Substitutions in a nanobody against recombinase NinB

The target is recombinase NinB: MAEHLKVKDMIVLKWNLTKDNLANLTTKLRSLDWTKHWRVTVVESKANRSLEQNLRLWELYTSIGNHLGIEKDKIHDLMGYKFLRYQTEIAGMPVELVKSTTKLDTQAMSEYQHQVEIWAQTMGWEWDL

The starting nanobody, numbered sequentially along its chain, is: QVQLAESGGGLVQPGGSLRLSCSASGGISDLFYFGWYRQAPGKQRELVASILNLFGETTNYADSVKGRFTISRDNVEKRVYLEMNNLKPEDTAVYYCNAMDFDDAYWGQGTQVTVSS

Predicted starting complex, target first:
């Protein structure tokens, strides 16, 4: 997990809200020190799913890299070149680019990770279980 | 398809040296990764050393062989080598060459290294 830039703002309460735990959150909020001013931020959970997929992706790269003796950042570059190339034009010239994994939606990320796993298995890799 | 061939295995006394070699049908120019793996009877295959020639050259070694083994790539001879020095009985295994291009990964058939009195 990357370090938070917002650690400077001191997050007192972080809650993964559902319908089932709303009453529990309300109880927690009532227990705050109300001599202070509080700011509440509510965001849609899509960011949490993307974070989980990204963490799993970097675990996958690390595991493959340990198997092959390759640093995880180089595994990232190699897999992007293998599976995420696309053709486009810049100033009328055809070029080949590598799509950033940050631009993949949830389904595309799942498909990409699956392709990487299948390929790694041909190199004798498997999850450490 | 690309076929890898290992050579240089054999029987050697403890403290001795061997040089393993790996070549590929069609040469090694398009192969940007080589790994030497070994498997002893009853054990899992393990990485011994690797060389990556993409985004520069990077080598890596298992802790058990650091300082004793050297992987190198020779584009003139079109071979990748594993120089094994100060060999120990625990280095006894079948050694496999593994390689990669952008399309596929390839494995050799293995060469036996036996370190014994």
């Amino acid at each position: 997990m990357a370090e938070h830039l917002k650690v400077k703002d001191m997050i007192v309460l972080k809650w993964n809200l559902t319908k089932d735990n709303l009453a529990n959150l309300t109880t927690k909020l009532r227990s705050l020190d109300w001599t202070k001013h509080w700011r509440v931020t509510v965001v849609e959970s899509k960011a949490n799913r993307s974070l989980e997929q990204n963490l799993r992706l970097w675990e996958l790269y690390t595991s493959i890299g340990n198997h092959l003796g390759i640093e995880k950042d180089k595994i990232h570059d190699l897999m992007g070149y293998k599976f995420l190339r696309y053709q486009t034009e810049i100033a009328g010239m055809p070029v080949e680019l590598v799509k950033s994994t940050t631009k993949l939606d949830t389904q595309a990320m799942s498909e990409y990770q699956h392709q990487v796993e299948i390929w790694a298995q041909t190199m004798g890799w498997e999850w450490d279980l | 398809q690309v076929q890898l061939a290992e050579s240089g295995g054999g029987l050697v006394q403890p403290g001795g040296s061997l040089r393993l070699s790996c070549s590929a049908s069609g040469g090694i120019s398009d192969l940007f990764y080589f790994g030497w793996y070994r498997q002893a009877p009853g054990k899992q295959r393990e990485l011994v050393a690797s060389i990556l020639n993409l985004f520069g050259e990077t080598t890596n070694y298992a802790d058990s062989v650091k300082g004793r083994f050297t992987i190198s790539r020779d584009n003139v001879e079109k071979r990748v080598y594993l120089e094994m020095n100060n060999l120990k009985p625990e280095d006894t295994a079948v050694y496999y060459c593994n390689a990669m291009d952008f399309d596929d990964a390839y494995w050799g058939q293995g060469t036996q290294v036996t370190v014994s009195s």

All structures and binding effects described here come from computation rather than measurement.

What happens when the starting nanobody receives M100F and F102L? The modelled interface improves, and this design becomes the parent, the basis for the next comparison. In the binder's CDR3 loop, F100 keeps methionine's contacts with target W119 and M123 and trades L68 for L78. Binder L102, like the phenylalanine before it, rests against target Y81 and hydrogen-bonds through its backbone to K82, while binder A105 gains target T122. A ring at 100 plausibly suits its hydrophobic neighbours, though either substitution could be responsible.

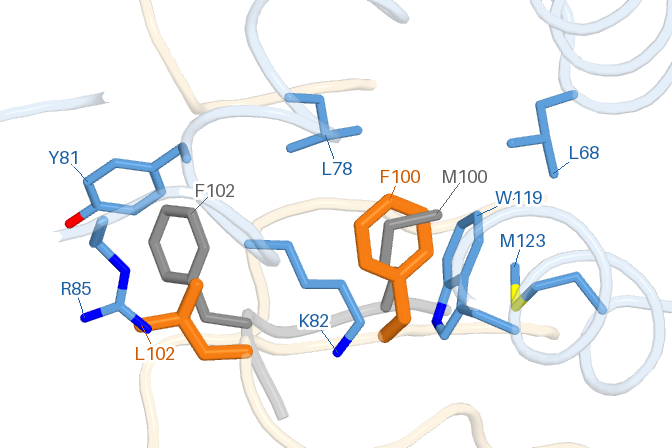
M100F and F102L near target L78, Y81, W119 and M123, with old side chains in gray, new ones in orange and target residues in blue. These views use one predicted model apiece and draw its polar contacts as dashes; the discussion ignores those that don't recur across predictions.

How does the parent respond to L52F, E57P and D103F? Predicted affinity increases, and all three are carried forward. In CDR2, L52 reaches only target I70, whereas the broader F52 spans I70, K74 and L78. The backbones of binder F55 and G56 gain hydrogen bonds to target K74, which P57 now brushes, so the ring and the rigid proline may together settle this loop. Binder F103 only grazes target K82, as the aspartate does. Elsewhere, binder L102 closes against K82 and binder F32 loses L78.

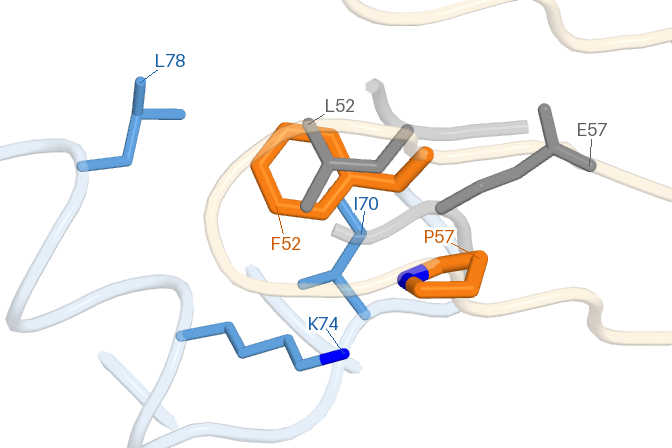
L52F and E57P beside target I70, K74 and L78.

What do L31F, T58S, L102P and A105P do together? They improve the modelled interface, giving a new parent. Binder position 31 stays off the target, S58 lacks threonine's hydrogen bond to target K74 in this model, and P105 keeps alanine's contacts with target T122 and M123. Binder P102 gives up target Y81 and K82, but its neighbour F103 now lies against target L78 and Y81. The prolines may reshape CDR3 so that this ring takes over the patch.

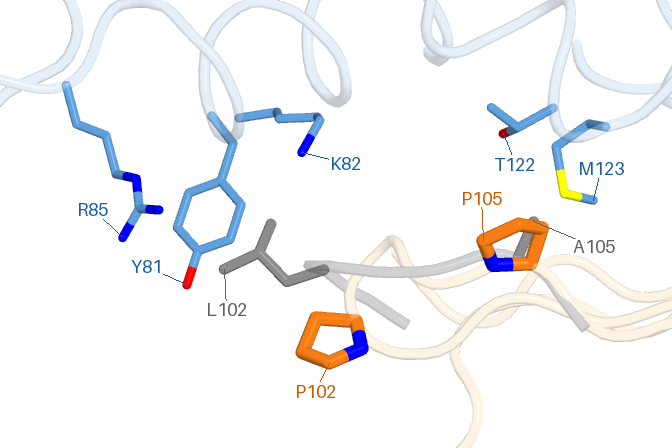
A105P and L102P with target Y81, K82, T122 and M123.

How does a design with D30G and F32N fare? Predicted affinity is essentially unchanged, and the parent stays. Neither CDR1 position has a lasting contact with the target before or after, which probably explains the tolerance. Elsewhere, binder S50 gains a hydrogen bond to the backbone of target G69, while binder F103 loses its packing against target W119.

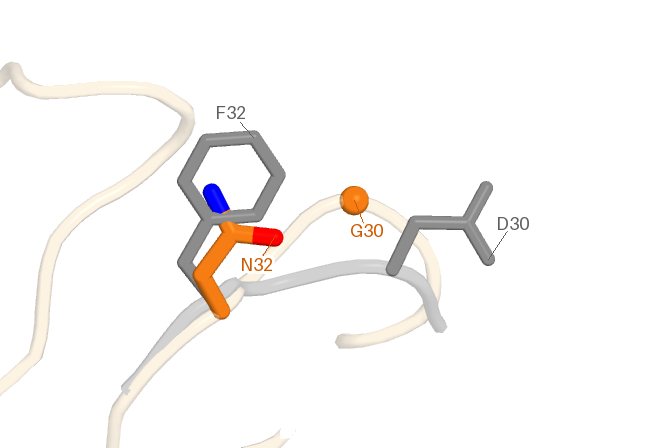
F32N and D30G, with no target residue near enough to be drawn.

What follows from S50R and F52L? The modelled interface deteriorates sharply, so neither is kept. Binder R50 forms a salt bridge with target E71, leans on G69 and bonds to the backbone there instead of at L68. Binder L52 holds only target I70, losing K74 and L78, and the backbone bonds from binder F55 and G56 to K74 vanish. The new salt bridge apparently cannot make up for a loosened CDR2.

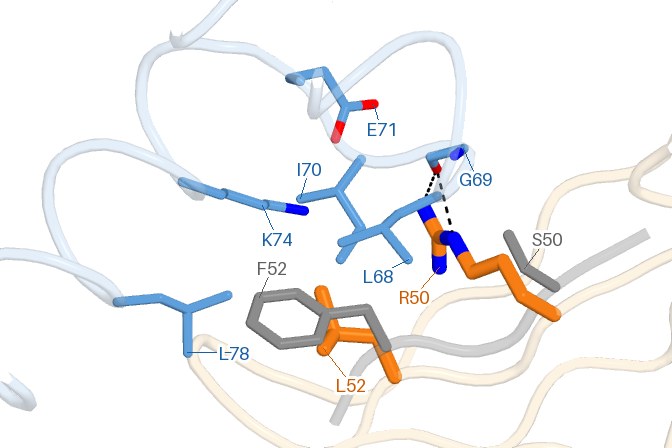
S50R and F52L among target L68, G69, I70, E71, K74 and L78.

What is the effect of Y33L, L54R and F55L? Predicted affinity decreases greatly, and the parent stands. In the parent, binder Y33 bonds to the backbone of target L68 and nestles among L68, I70 and M123. Binder F55 covers target K74, D77 and L78, while binder L54 skims K74 and L78. The variant cannot be placed reliably, so its contacts are unknown. Losing two rings, or bringing a positive charge near target K74, could each contribute.

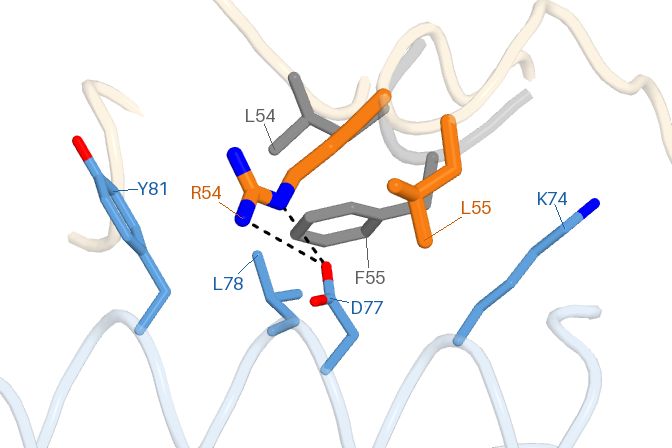
F55L and L54R near target K74, D77, L78 and Y81.

Where do F52V, N98I and F103T lead? To a large decrease in predicted affinity, and they are dropped. Binder V52 retains only target K74, losing I70 and L78. Binder T103 adds a hydrogen bond to target K82 and keeps its backbone bond to W119, but no longer lies against that tryptophan. Binder I98 meets target M123 more firmly than asparagine does, while binder Y33 loses it. The small side chains at 52 and 103 probably bury too little hydrophobic surface.

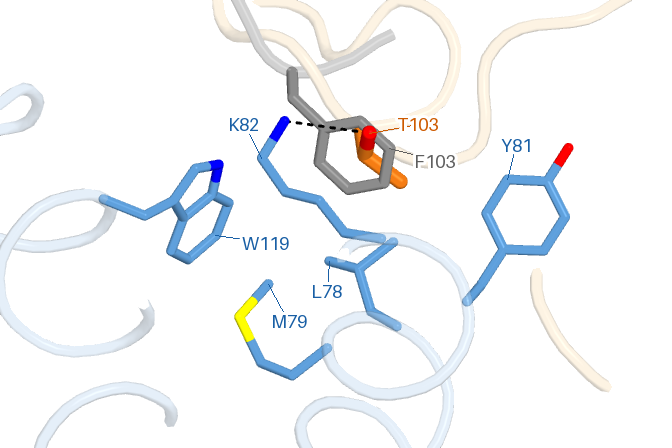
F103T with target L78, Y81, K82 and W119.

What if the parent takes Y33F, S50E, F52W and S58R? The modelled interface deteriorates severely, and none is retained. No dependable arrangement emerges, so only the parent offers clues. There, binder Y33 and S50 both bond to the backbone of target L68, probably through hydroxyls that phenylalanine and glutamate lack. Tryptophan may also be too large for the space beside target I70, K74 and L78, and binder R58 could repel K74.

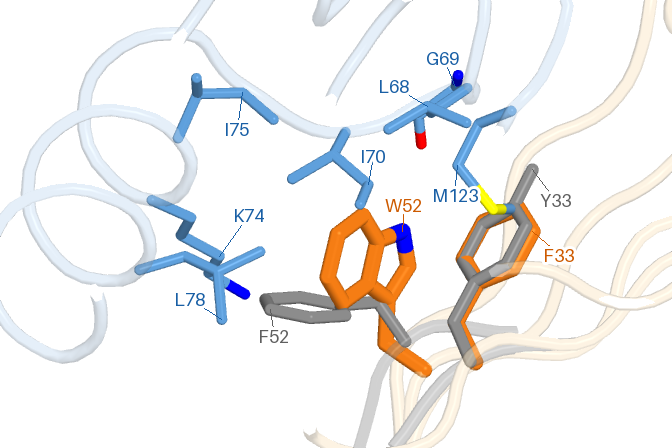
F52W and Y33F laid onto the parent's pose, near target L68, I70, K74, L78 and M123.

What comes of F34V and N53K? Predicted affinity increases, and this design becomes the parent. Neither binder position makes a steady contact with the target, with either its old or its new side chain. The contacts do not explain this gain.

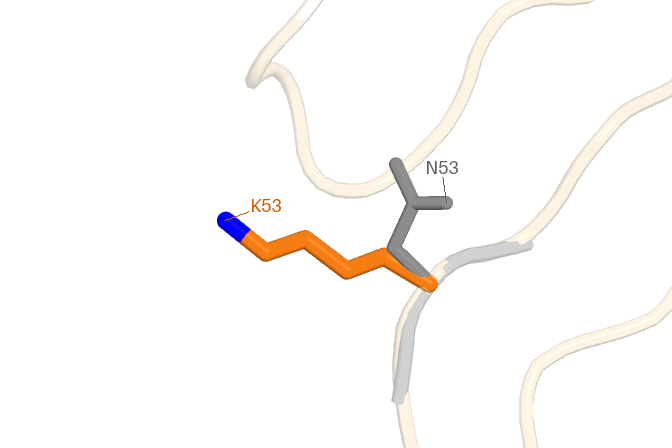
N53K, with no target residue within drawing range.

How do Y33E, G56P and N98W affect the design? The modelled interface deteriorates greatly, leaving the parent in place. The variant has no reliable position on the target. Glutamate would put a charge where binder Y33 meets the hydrophobic target residues L68, I70 and M123. Proline could distort the backbone through which binder G56 bonds to target K74, and tryptophan may crowd the spot where binder N98 touches M123.

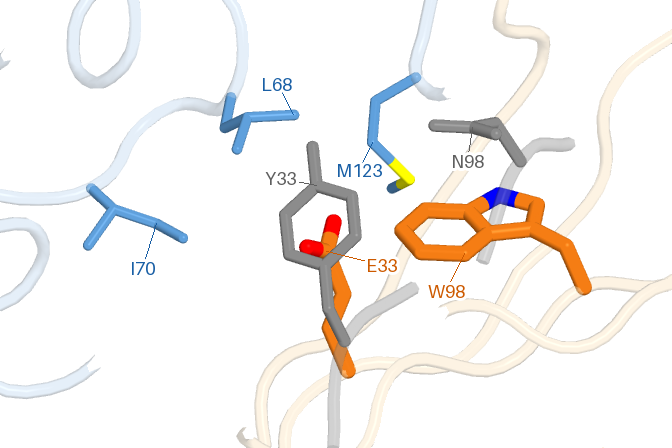
Y33E and N98W beside target L68, I70 and M123.

And what about Y33R, F55D and A99V? Predicted affinity decreases steeply, and the design is set aside. Again there is no trustworthy model of the complex. Charged residues replace both the ring that meets target L68, I70 and M123 and the ring that covers target K74, D77 and L78, and binder D55 might repel D77. Binder A99 only grazes target M123, so the valine's part is unclear.

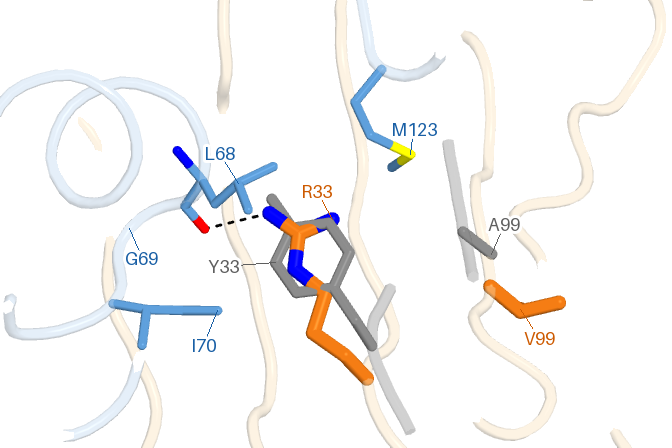
Y33R and A99V near target L68, G69, I70 and M123.

What changes with G56L and F100T? The modelled interface deteriorates markedly, and the parent is kept. Binder T100 still touches target W119 and M123 and gains a hydrogen bond to K82, but loses L78. In CDR2, positions 55 and 56 both lose their backbone bonds to target K74, and the F55 ring leaves K74 and L78. Glycine may permit a loop shape that leucine resists, although the smaller residue at 100 could matter as much.

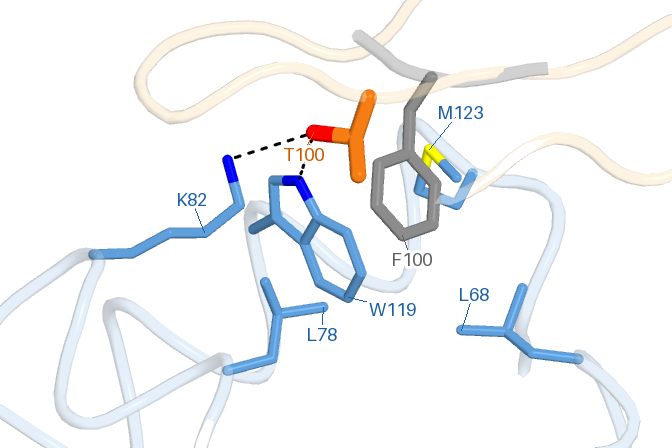
F100T among target L78, K82, W119 and M123.

How does the pair S50F and P57T perform? A large decrease in predicted affinity follows, and neither is adopted. The binder's placement becomes uncertain. In the parent, the small S50 sits close enough to bond to the backbone of target L68, so a phenyl ring there would remove the hydroxyl and might clash. Binder P57 hardly meets target K74, but replacing it may relax the loop.

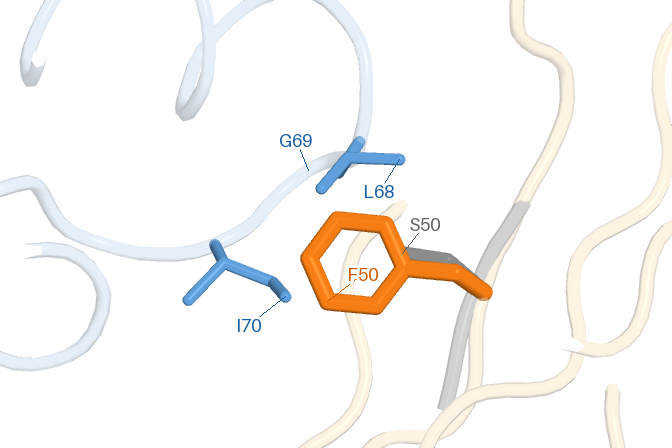
S50F laid onto the parent's pose, beside target L68, G69 and I70.

What results from F52I, F55D, S58T and F103L? Predicted affinity decreases, so the parent remains. Binder I52 keeps target I70 but not K74 or L78. Binder positions 55 and 58 lose their hold on the target, including their hydrogen bonds to K74, and binder G56 loses its bond too. Binder L103 retains target L78, K82 and the backbone bond to W119, but no longer rests against Y81 or W119. Aliphatic side chains seem to be only partial substitutes for these rings.

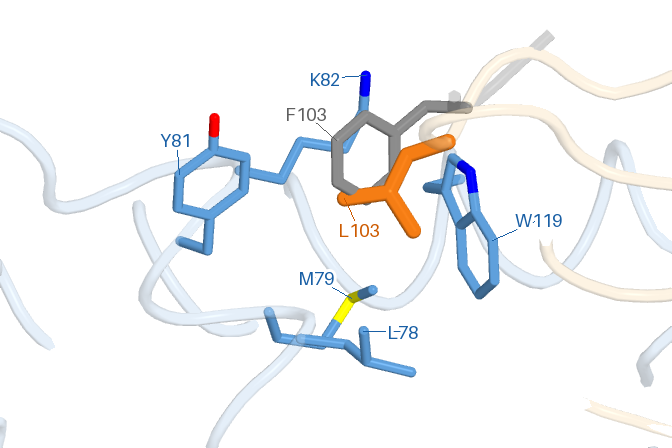
F103L beside target L78, Y81, K82 and W119.

What do K53T, P57D, P102L and F103A bring? The modelled interface deteriorates substantially, and they are discarded. Binder L102 regains target Y81 and the backbone bond to K82, but A103 merely brushes K82, where phenylalanine engages L78, Y81, K82 and W119. Binder T53 stays clear of the target and D57 remains marginal, while binder F55 loses target K74. The contacts restored at 102 appear too modest to offset these losses.

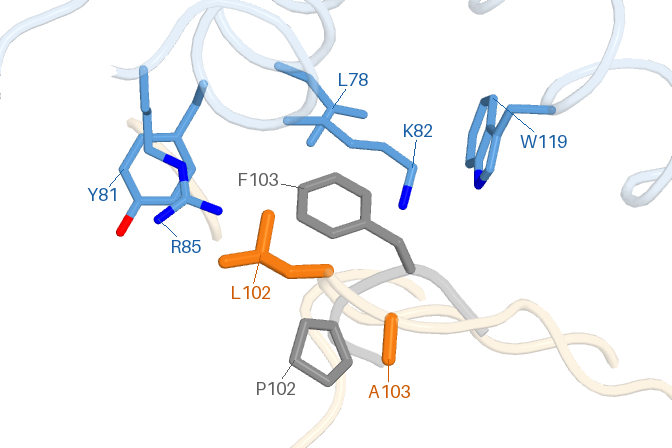
F103A and P102L with target L78, Y81, K82 and W119.

The best design overall is the parent formed by adding F34V and N53K, with a predicted affinity far above that of the start and a confidently modelled interface. It carries L31F, F34V, L52F, N53K, E57P, T58S, M100F, F102P, D103F and A105P.

Its sequence is: QVQLAESGGGLVQPGGSLRLSCSASGGISDFFYVGWYRQAPGKQRELVASIFKLFGPSTNYADSVKGRFTISRDNVEKRVYLEMNNLKPEDTAVYYCNAFDPFDPYWGQGTQVTVSS

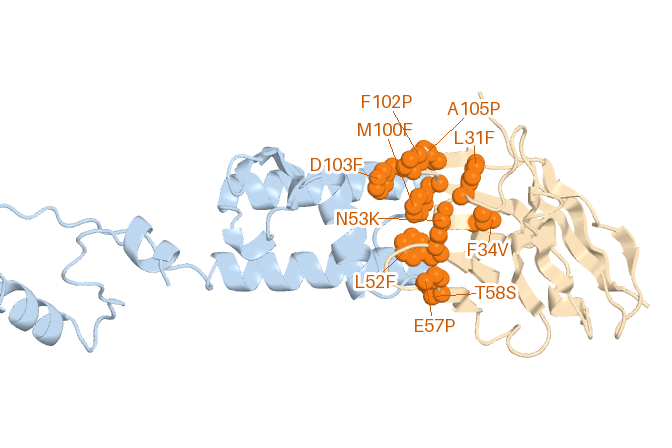
The whole final complex, with the target in pale blue, the binder in pale orange and side chains that differ from the start as orange spheres.

Against NinB, the predictions favor aromatic side chains spread over a largely helical, hydrophobic surface. Binder Y33 covers target L68, I70 and M123, while binder F52 and F55 share target I70, K74, D77 and L78. Binder F100 and F103 share target L78, Y81, K82, W119 and M123. Hydrogen bonds complete the fit, running from binder Y33, Y37 and S50 to the target backbone at H67 and L68, and from binder S58 and the backbones of F55 and G56 to target K74. The favored binder therefore keeps a small hydroxyl side chain at 50 and glycine at 56, with prolines at 57, 102 and 105 that may steady the loops.

The predictions disfavor replacing binder Y33, putting bulk or charge at 50, giving 56 a side chain, or trading the phenylalanines at 52, 55, 100 and 103 for smaller or polar residues, even when a new hydrogen bond or salt bridge appears. Because every design changes several residues at once, these preferences are patterns across designs, and the share due to any one substitution remains an inference.